The target was a histidine kinase, or possibly one domain of it: MASPSLVPEGPAIDFNHLERMTLGERGIEQEVLALFRTQLVDLLGRLEKLPREGMSLAHTLKGSARGVGAFAVGDAADQLERNLRAGVTVDADVATLRERVSDALQAIDERLRAR

The starting binder was a 65-residue minibinder: MDKDKEKKLIKIIDELREFFDNIADIVEKPPKADDDEEKKELRKQIRKLWKKYLKLWAEFIKALN

Predicted starting complex, target first:
């Protein structure tokens, strides 16, 4: 298999998953996306400072991300949580999380704007 | 003060985790629902759960600040 093409695997947010989690309620989907946007900004900002609560914050972000269908964010948060628990350097994990969060924020903004 | 804040954060995190477990149970293992009345009730449950989530998240952000 060649390296990934210009199009990365999987969307930043799986909106089919989110539709299932909201049972097709469009107003709830919009509120969830707006909330998740806030979660992404707040939690990433705190996690970049490597606070004492870092594992708990990463764990919360992982659960929220997977719940709304932002699986790439969830995977990055999971890796960050695991490495924090292991007591190893996490600078690369934070950088990956930042990139996945940026992708998710763009997807959210596009989705909310299309309304 | 700080002890109370940490205790509140842990409680909210546990409730957020429970919320996603409850949602997943409804959508991944639904009851056999071939009628509109049962689907309507499930939608009420989902709406109520997501509204609780919004409220819990607001409390979580407040506790972080």

The site was mostly helical. At one end lay the target's Met21 and the loop carrying Leu23 and Glu25, in the middle Leu35 and Gln39, and at the other end Arg46, with the stretch from Ser56 to Gly67 alongside. Two binder helices lay against this surface. Each design was compared with the best so far, the incumbent. All the structures and binding changes here were computed, not measured.

## Design 1: positions 17 and 43

We began with Arg17→Asp + Arg43→Lys. Arg17 had hydrogen-bonded to the target's His59, and Arg43 to the backbone of its Leu23. The predicted effect on binding was a large improvement, making this the incumbent. Asp17 kept the bond to His59 and also packed against it, while Lys43 lay on Leu23 and formed a salt bridge with the target's Glu25. Either edit could have supplied the gain.

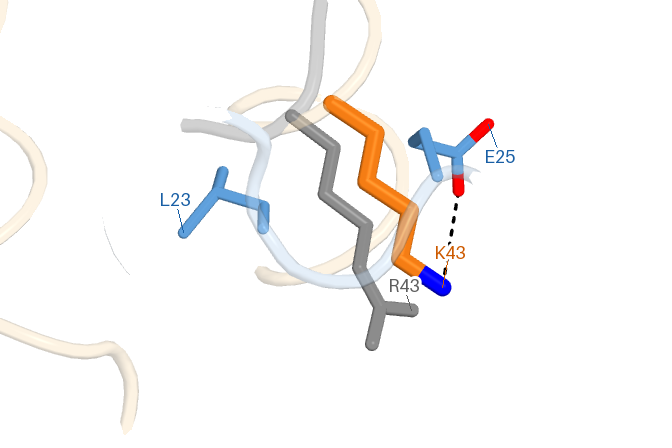
Arg43→Lys beside Leu23 and Glu25, with the old side chain gray, the new one orange and target residues blue. These views use one predicted model apiece and draw its polar contacts as dashes; some don't hold up in repeat predictions, and the text doesn't count them.

## Design 2: positions 30 and 31

Pro30→Phe + Pro31→Asp replaced two prolines with no stable target contact. With these edits introduced, predicted affinity rose, and both were carried forward. Phe30 rested on the target's Leu23 and Asp31 paired with its Arg20. Matching a greasy residue with a ring and a positive charge with an acid probably extended the interface.

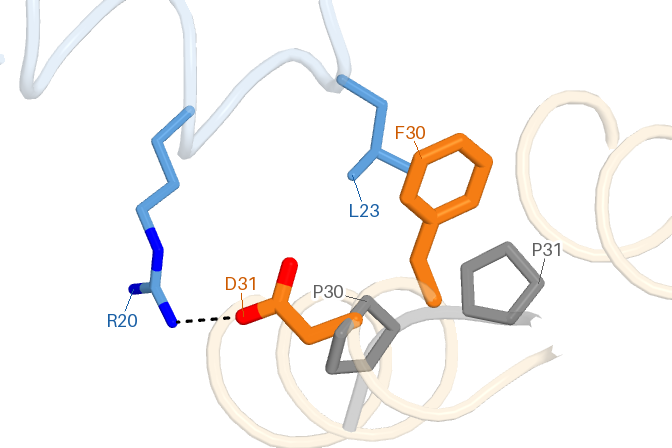
Pro30→Phe + Pro31→Asp beside the target's Arg20 and Leu23.

## Design 3: positions 30, 54 and 64

Next came Phe30→Met + Leu54→Tyr + Leu64→Lys. On the target, Phe30 had touched Leu23, Leu54 had touched Leu35, and Leu64 had lain against Arg46 and Leu57. Against the incumbent, the edits lowered predicted affinity. Met30 and Tyr54 kept their partners, while Lys64 hydrogen-bonded to the target's Ser56 and left Arg46. Like charges may have repelled.

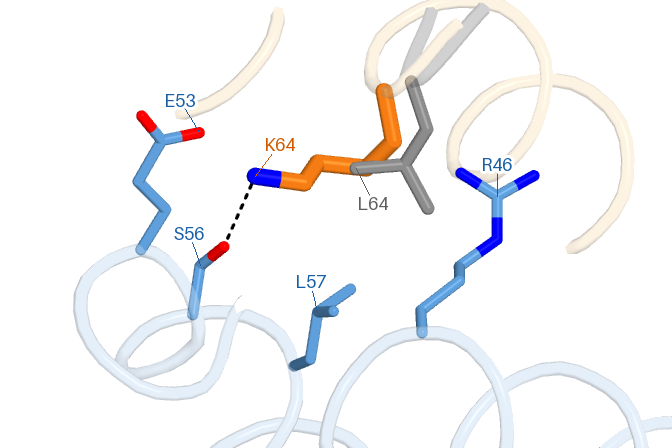
Leu64→Lys among the target's Arg46, Glu53, Ser56 and Leu57.

## Design 4: positions 20, 30 and 54

In Phe20→Trp + Phe30→Ile + Leu54→Phe, the old residues had covered, respectively, the target's Gly63, Ser64 and Gly67, its Leu23, and its Leu35. The modelled binder was superior to the incumbent and replaced it. Trp20 covered the same patch, where glycines leave room for a broad ring. Ile30 only grazed Leu23, but Phe54 added the target's Glu31 and Val32. The larger rings plausibly buried more surface.

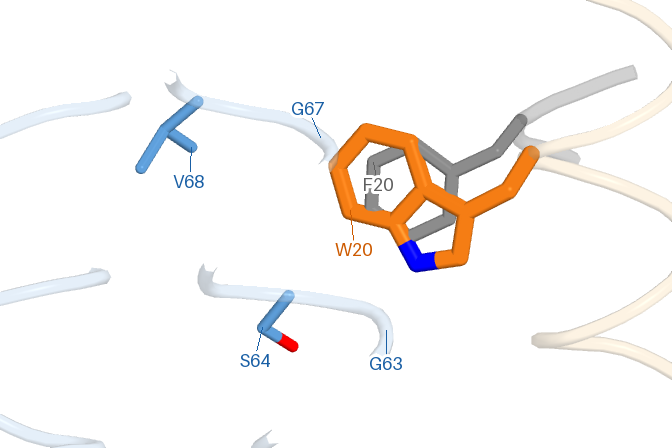
Phe20→Trp over the target's Gly63, Ser64, Gly67 and Val68.

## Design 5: positions 13, 16 and 22

Then came Ile13→Val + Leu16→Met + Asn22→Ile. Ile13 had rested on the target's Ser56, Leu16 had brushed its Thr60, and Asn22 had no regular partner. Predicted binding strength was lower than the incumbent's. Val13 shifted to the target's His59 and the other contacts were unchanged, which hardly explained the loss.

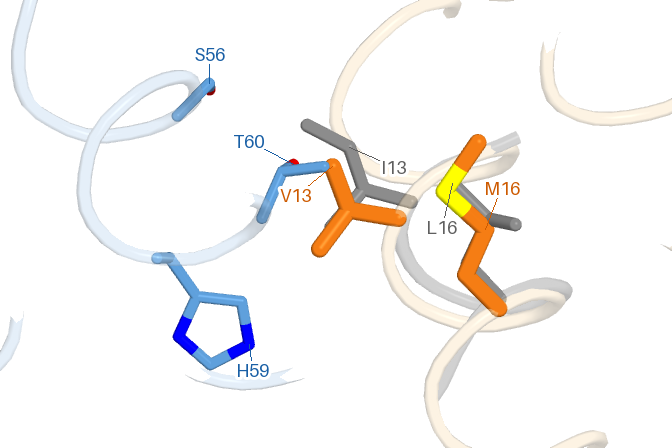
Ile13→Val + Leu16→Met near the target's Ser56, His59 and Thr60.

## Design 6: positions 53 and 64

Tyr53→His + Leu64→Val altered the second helix. Tyr53 had packed on the target's Leu35 and hydrogen-bonded to its Gln39 and Ser64, while Leu64 had met its Arg46 and Leu57. The computed effect was a large reduction in binding. His53 made neither hydrogen bond, and Val64 kept only Leu57. Both replacements were probably too short.

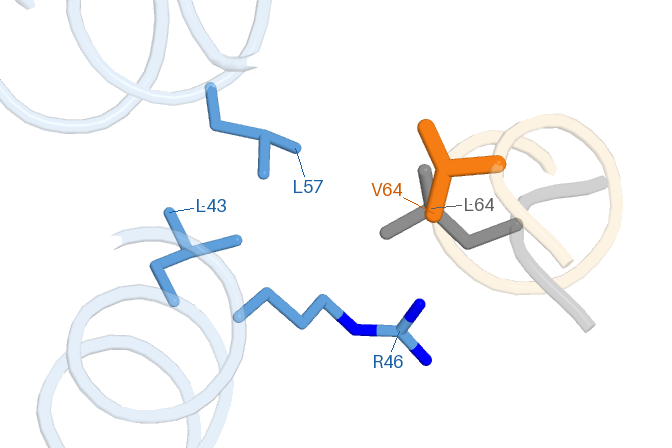
Leu64→Val near the target's Leu43, Arg46 and Leu57.

## Design 7: positions 27, 47 and 51

Before Val27→Ala + Arg47→Leu + Lys51→Arg, Val27 had leaned on the target's Met21, Arg47 had formed a salt bridge with its Glu25, and Lys51 had no lasting contact. With the edits in place, predicted affinity fell. Ala27 scarcely reached Met21, Arg51 found no partner, and Leu47 settled on the target's Leu23 and Ile28. That packing apparently could not repay the lost charge pair and valine contact.

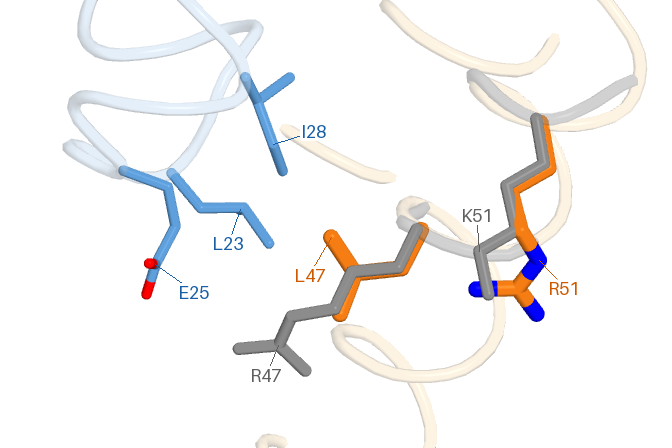
Arg47→Leu + Lys51→Arg with the target's Leu23, Glu25 and Ile28.

## Design 8: positions 46 and 57

Next was Ile46→Val + Trp57→His. Ile46 had touched the target's Leu23, and Trp57 had spanned its Leu35, Gln39, Leu43 and Thr60. The edits kept predicted affinity near baseline, and the incumbent stayed. Val46 held Leu23, but His57 retained only Leu35, and the binder's Tyr53 lost its hydrogen bonds. New contacts, including the binder's Phe60 on the target's Leu43, may have compensated.

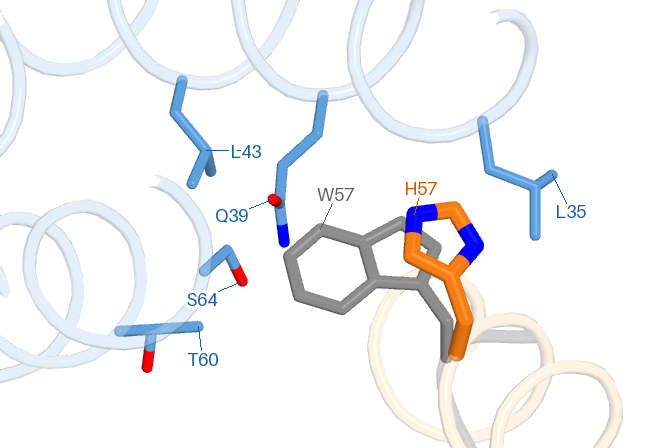
Trp57→His among the target's Leu35, Gln39, Leu43, Thr60 and Ser64.

## Design 9: positions 51, 57 and 60

Lys51→Arg + Trp57→His + Phe60→Leu changed the unengaged lysine, the same tryptophan, and a ring resting on the target's Thr60. The binder was predicted to be far inferior to the incumbent. His57 hydrogen-bonded to the target's Gln39 but lost Leu43 and Thr60, and Leu60 hardly reached Thr60. Shrinking both neighbouring aromatics perhaps left neither able to cover for the other.

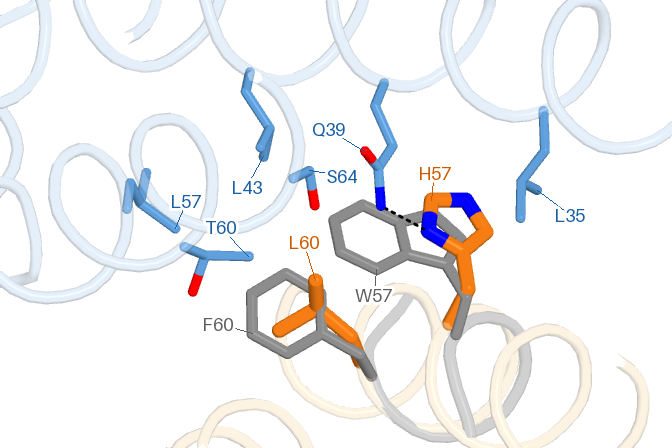
Trp57→His + Phe60→Leu near the target's Leu35, Gln39, Leu43 and Thr60.

## Design 10: positions 30, 54 and 57

In Ile30→Phe + Phe54→Gly + Trp57→His, Ile30 had grazed the target's Leu23, Phe54 had covered its Glu31, Val32 and Leu35, and Trp57 had stretched from Leu35 to Thr60. Modelled binding was weaker than the incumbent's. Phe30 regained Leu23 and His57 bonded to the target's Gln39, but Leu35 was largely abandoned. Lost packing was a likely cause, and glycine may also have loosened the helix.

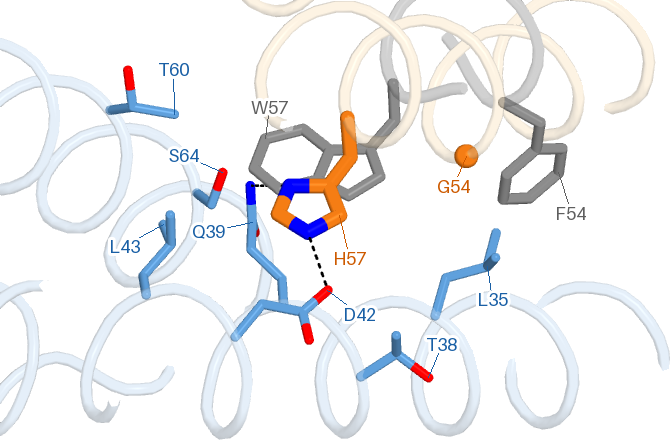
Trp57→His + Phe54→Gly near the target's Leu35, Gln39 and Leu43.

## Design 11: positions 13 and 51

Ile13→Val + Lys51→Arg revisited the isoleucine on the target's Ser56 and the partnerless lysine. The predicted effect was neutral, so the incumbent remained. Val13 skimmed the target's Ser56, His59 and Thr60, and Arg51 stayed unengaged. Both edits seemed tolerated, suggesting that design 5 had suffered from its other changes.

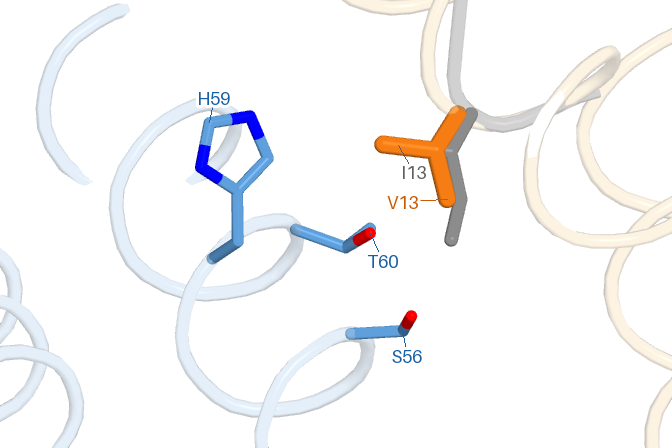
Ile13→Val near the target's Ser56, His59 and Thr60.

## Design 12: positions 51 and 57

Lys51→Arg + Trp57→His paired that lysine with the tryptophan spanning the target's Leu35, Gln39, Leu43 and Thr60. Computed affinity dropped. His57 held only Leu35, bonding to its backbone, and the binder's Tyr53 again lost its hydrogen bonds. Since Arg51 had seemed harmless, histidine was the likelier cause, though design 8 had absorbed similar losses and the contacts did not explain the difference.

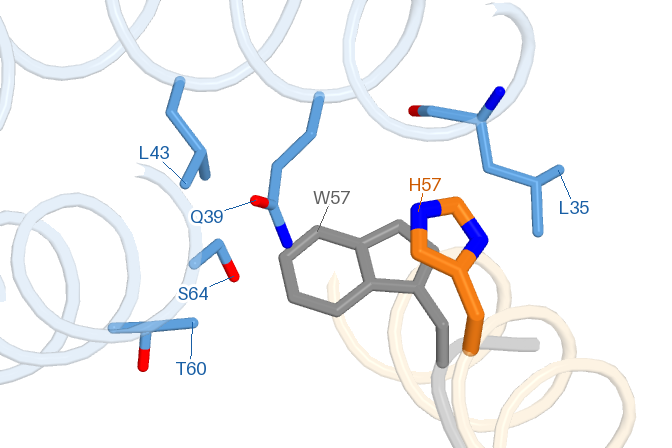
Trp57→His with the target's Leu35, Gln39, Leu43, Thr60 and Ser64.

## Design 13: positions 47, 53 and 64

Arg47→Leu + Tyr53→His + Leu64→Val replaced the partners of the target's Glu25, of its Leu35, Gln39 and Ser64, and of its Arg46 and Leu57. The edits sharply lowered predicted affinity. Leu47 touched the target's Ile28, His53 made only glancing contact, and Val64 lost Arg46. This echoed design 6, again without separating position 53 from 64.

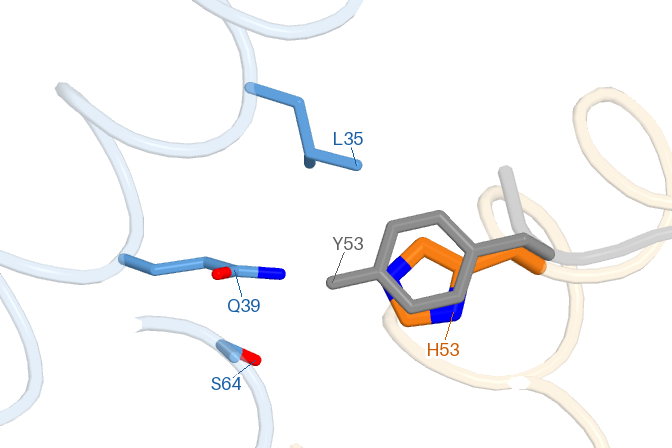
Tyr53→His facing the target's Leu35, Gln39 and Ser64.

## Design 14: positions 13, 50 and 64

Then came Ile13→His + Trp50→Ser + Leu64→Glu. Ile13 had met the target's Ser56, and Leu64 its Arg46 and Leu57. Trp50 had hydrogen-bonded to the backbone of the target's Met21 while nestling among Met21, Thr22, Ile28 and Val32. As a binder, the variant was expected to be far poorer than the incumbent. It could not be placed reliably, so its contacts were unknown. Removing so embedded a ring was a plausible cause, though not an isolated one.

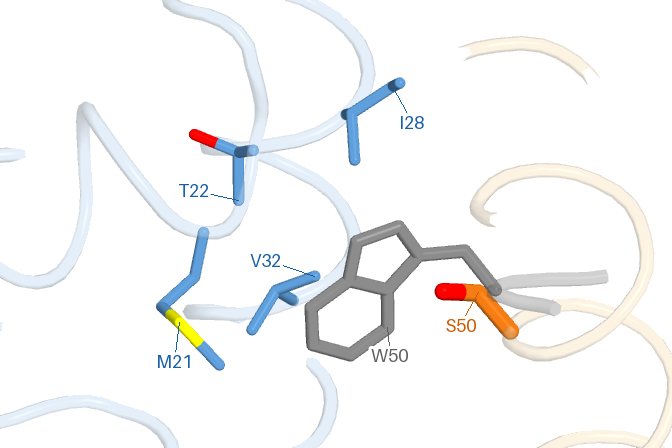
Trp50→Ser, laid onto the incumbent's pose, by the target's Met21, Thr22, Ile28 and Val32.

## Design 15: positions 20 and 57

Trp20→His + Trp57→Tyr exchanged the ring on the target's Gly63, Ser64 and Gly67 and the one spanning its Leu35, Gln39, Leu43 and Thr60. Predicted binding strength was below the incumbent's. His20 kept only Gly63, and Tyr57 only Leu35 and Gln39. The smaller rings presumably covered too little.

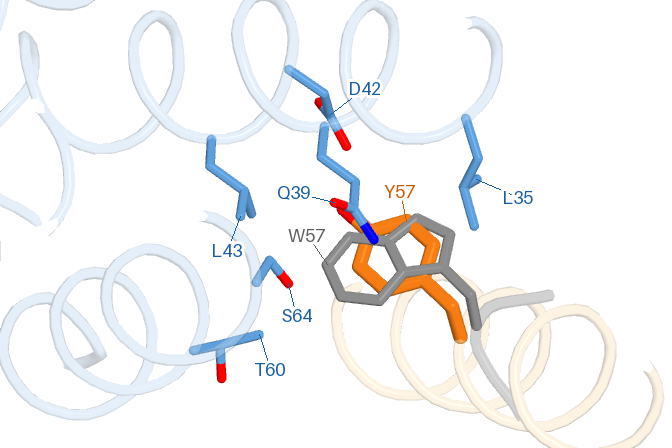
Trp57→Tyr near the target's Leu35, Gln39, Leu43 and Thr60.

## Design 16: positions 16, 54 and 60

In Leu16→Phe + Phe54→Asn + Phe60→Leu, Leu16 had brushed the target's Thr60, Phe54 had covered its Glu31, Val32 and Leu35, and Phe60 had rested on Thr60. The computed effect was about neutral, and the incumbent stood. Asn54 and Leu60 made only faint contact, but Phe16 now packed on Thr60, perhaps offsetting those losses.

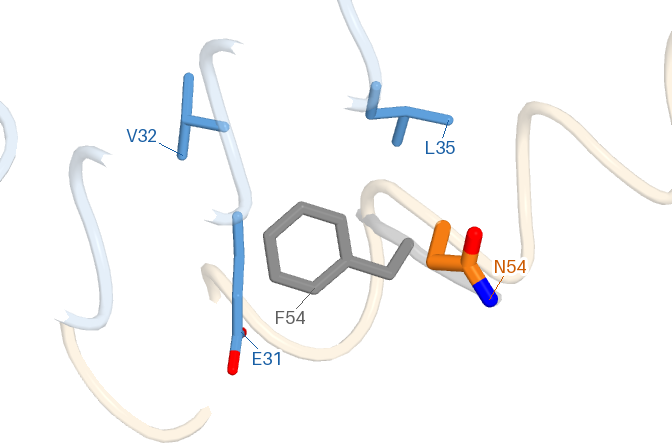
Phe54→Asn beside the target's Glu31, Val32 and Leu35.

## The overall best

Design 4 finished best, with a confidently modelled interface and predicted binding far above the start. It carried Arg17→Asp + Phe20→Trp + Pro30→Ile + Pro31→Asp + Arg43→Lys + Leu54→Phe: MDKDKEKKLIKIIDELDEFWDNIADIVEKIDKADDDEEKKELKKQIRKLWKKYFKLWAEFIKALN

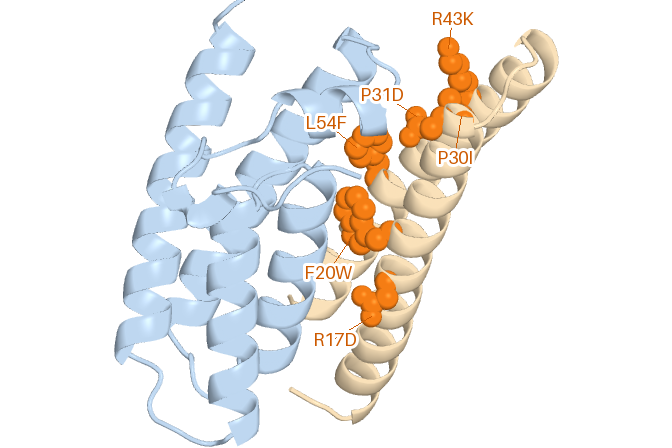
The final complex, with the target pale blue, the binder pale orange and side chains that differ from the start as orange spheres.

So what did this target want? The predictions favored a core of large aromatics: binder Trp50 between the target's Met21 and Val32, Tyr53 reaching its Gln39 and Ser64, Trp57 across its Leu35 and Leu43, and Trp20 over its glycines. Phenylalanines at binder positions 54 and 60 added packing but seemed more negotiable.

Around that core, they favored Asp17 by the target's His59, Arg47 by its Glu25, Leu64 by its Arg46 and Leu57, and nonpolar side chains against its Met21 and Leu23. Asp31 and Lys43 arrived in winning designs, though their salt bridges did not persist in the final model. Binder positions 13, 46 and 51 appeared to accept conservative changes.

Because the edits came in groups, these assignments remain inferences. The predictions generally disfavored shrinking the core rings, especially several together, trading Arg47 for a greasy residue, and making position 64 shorter or charged.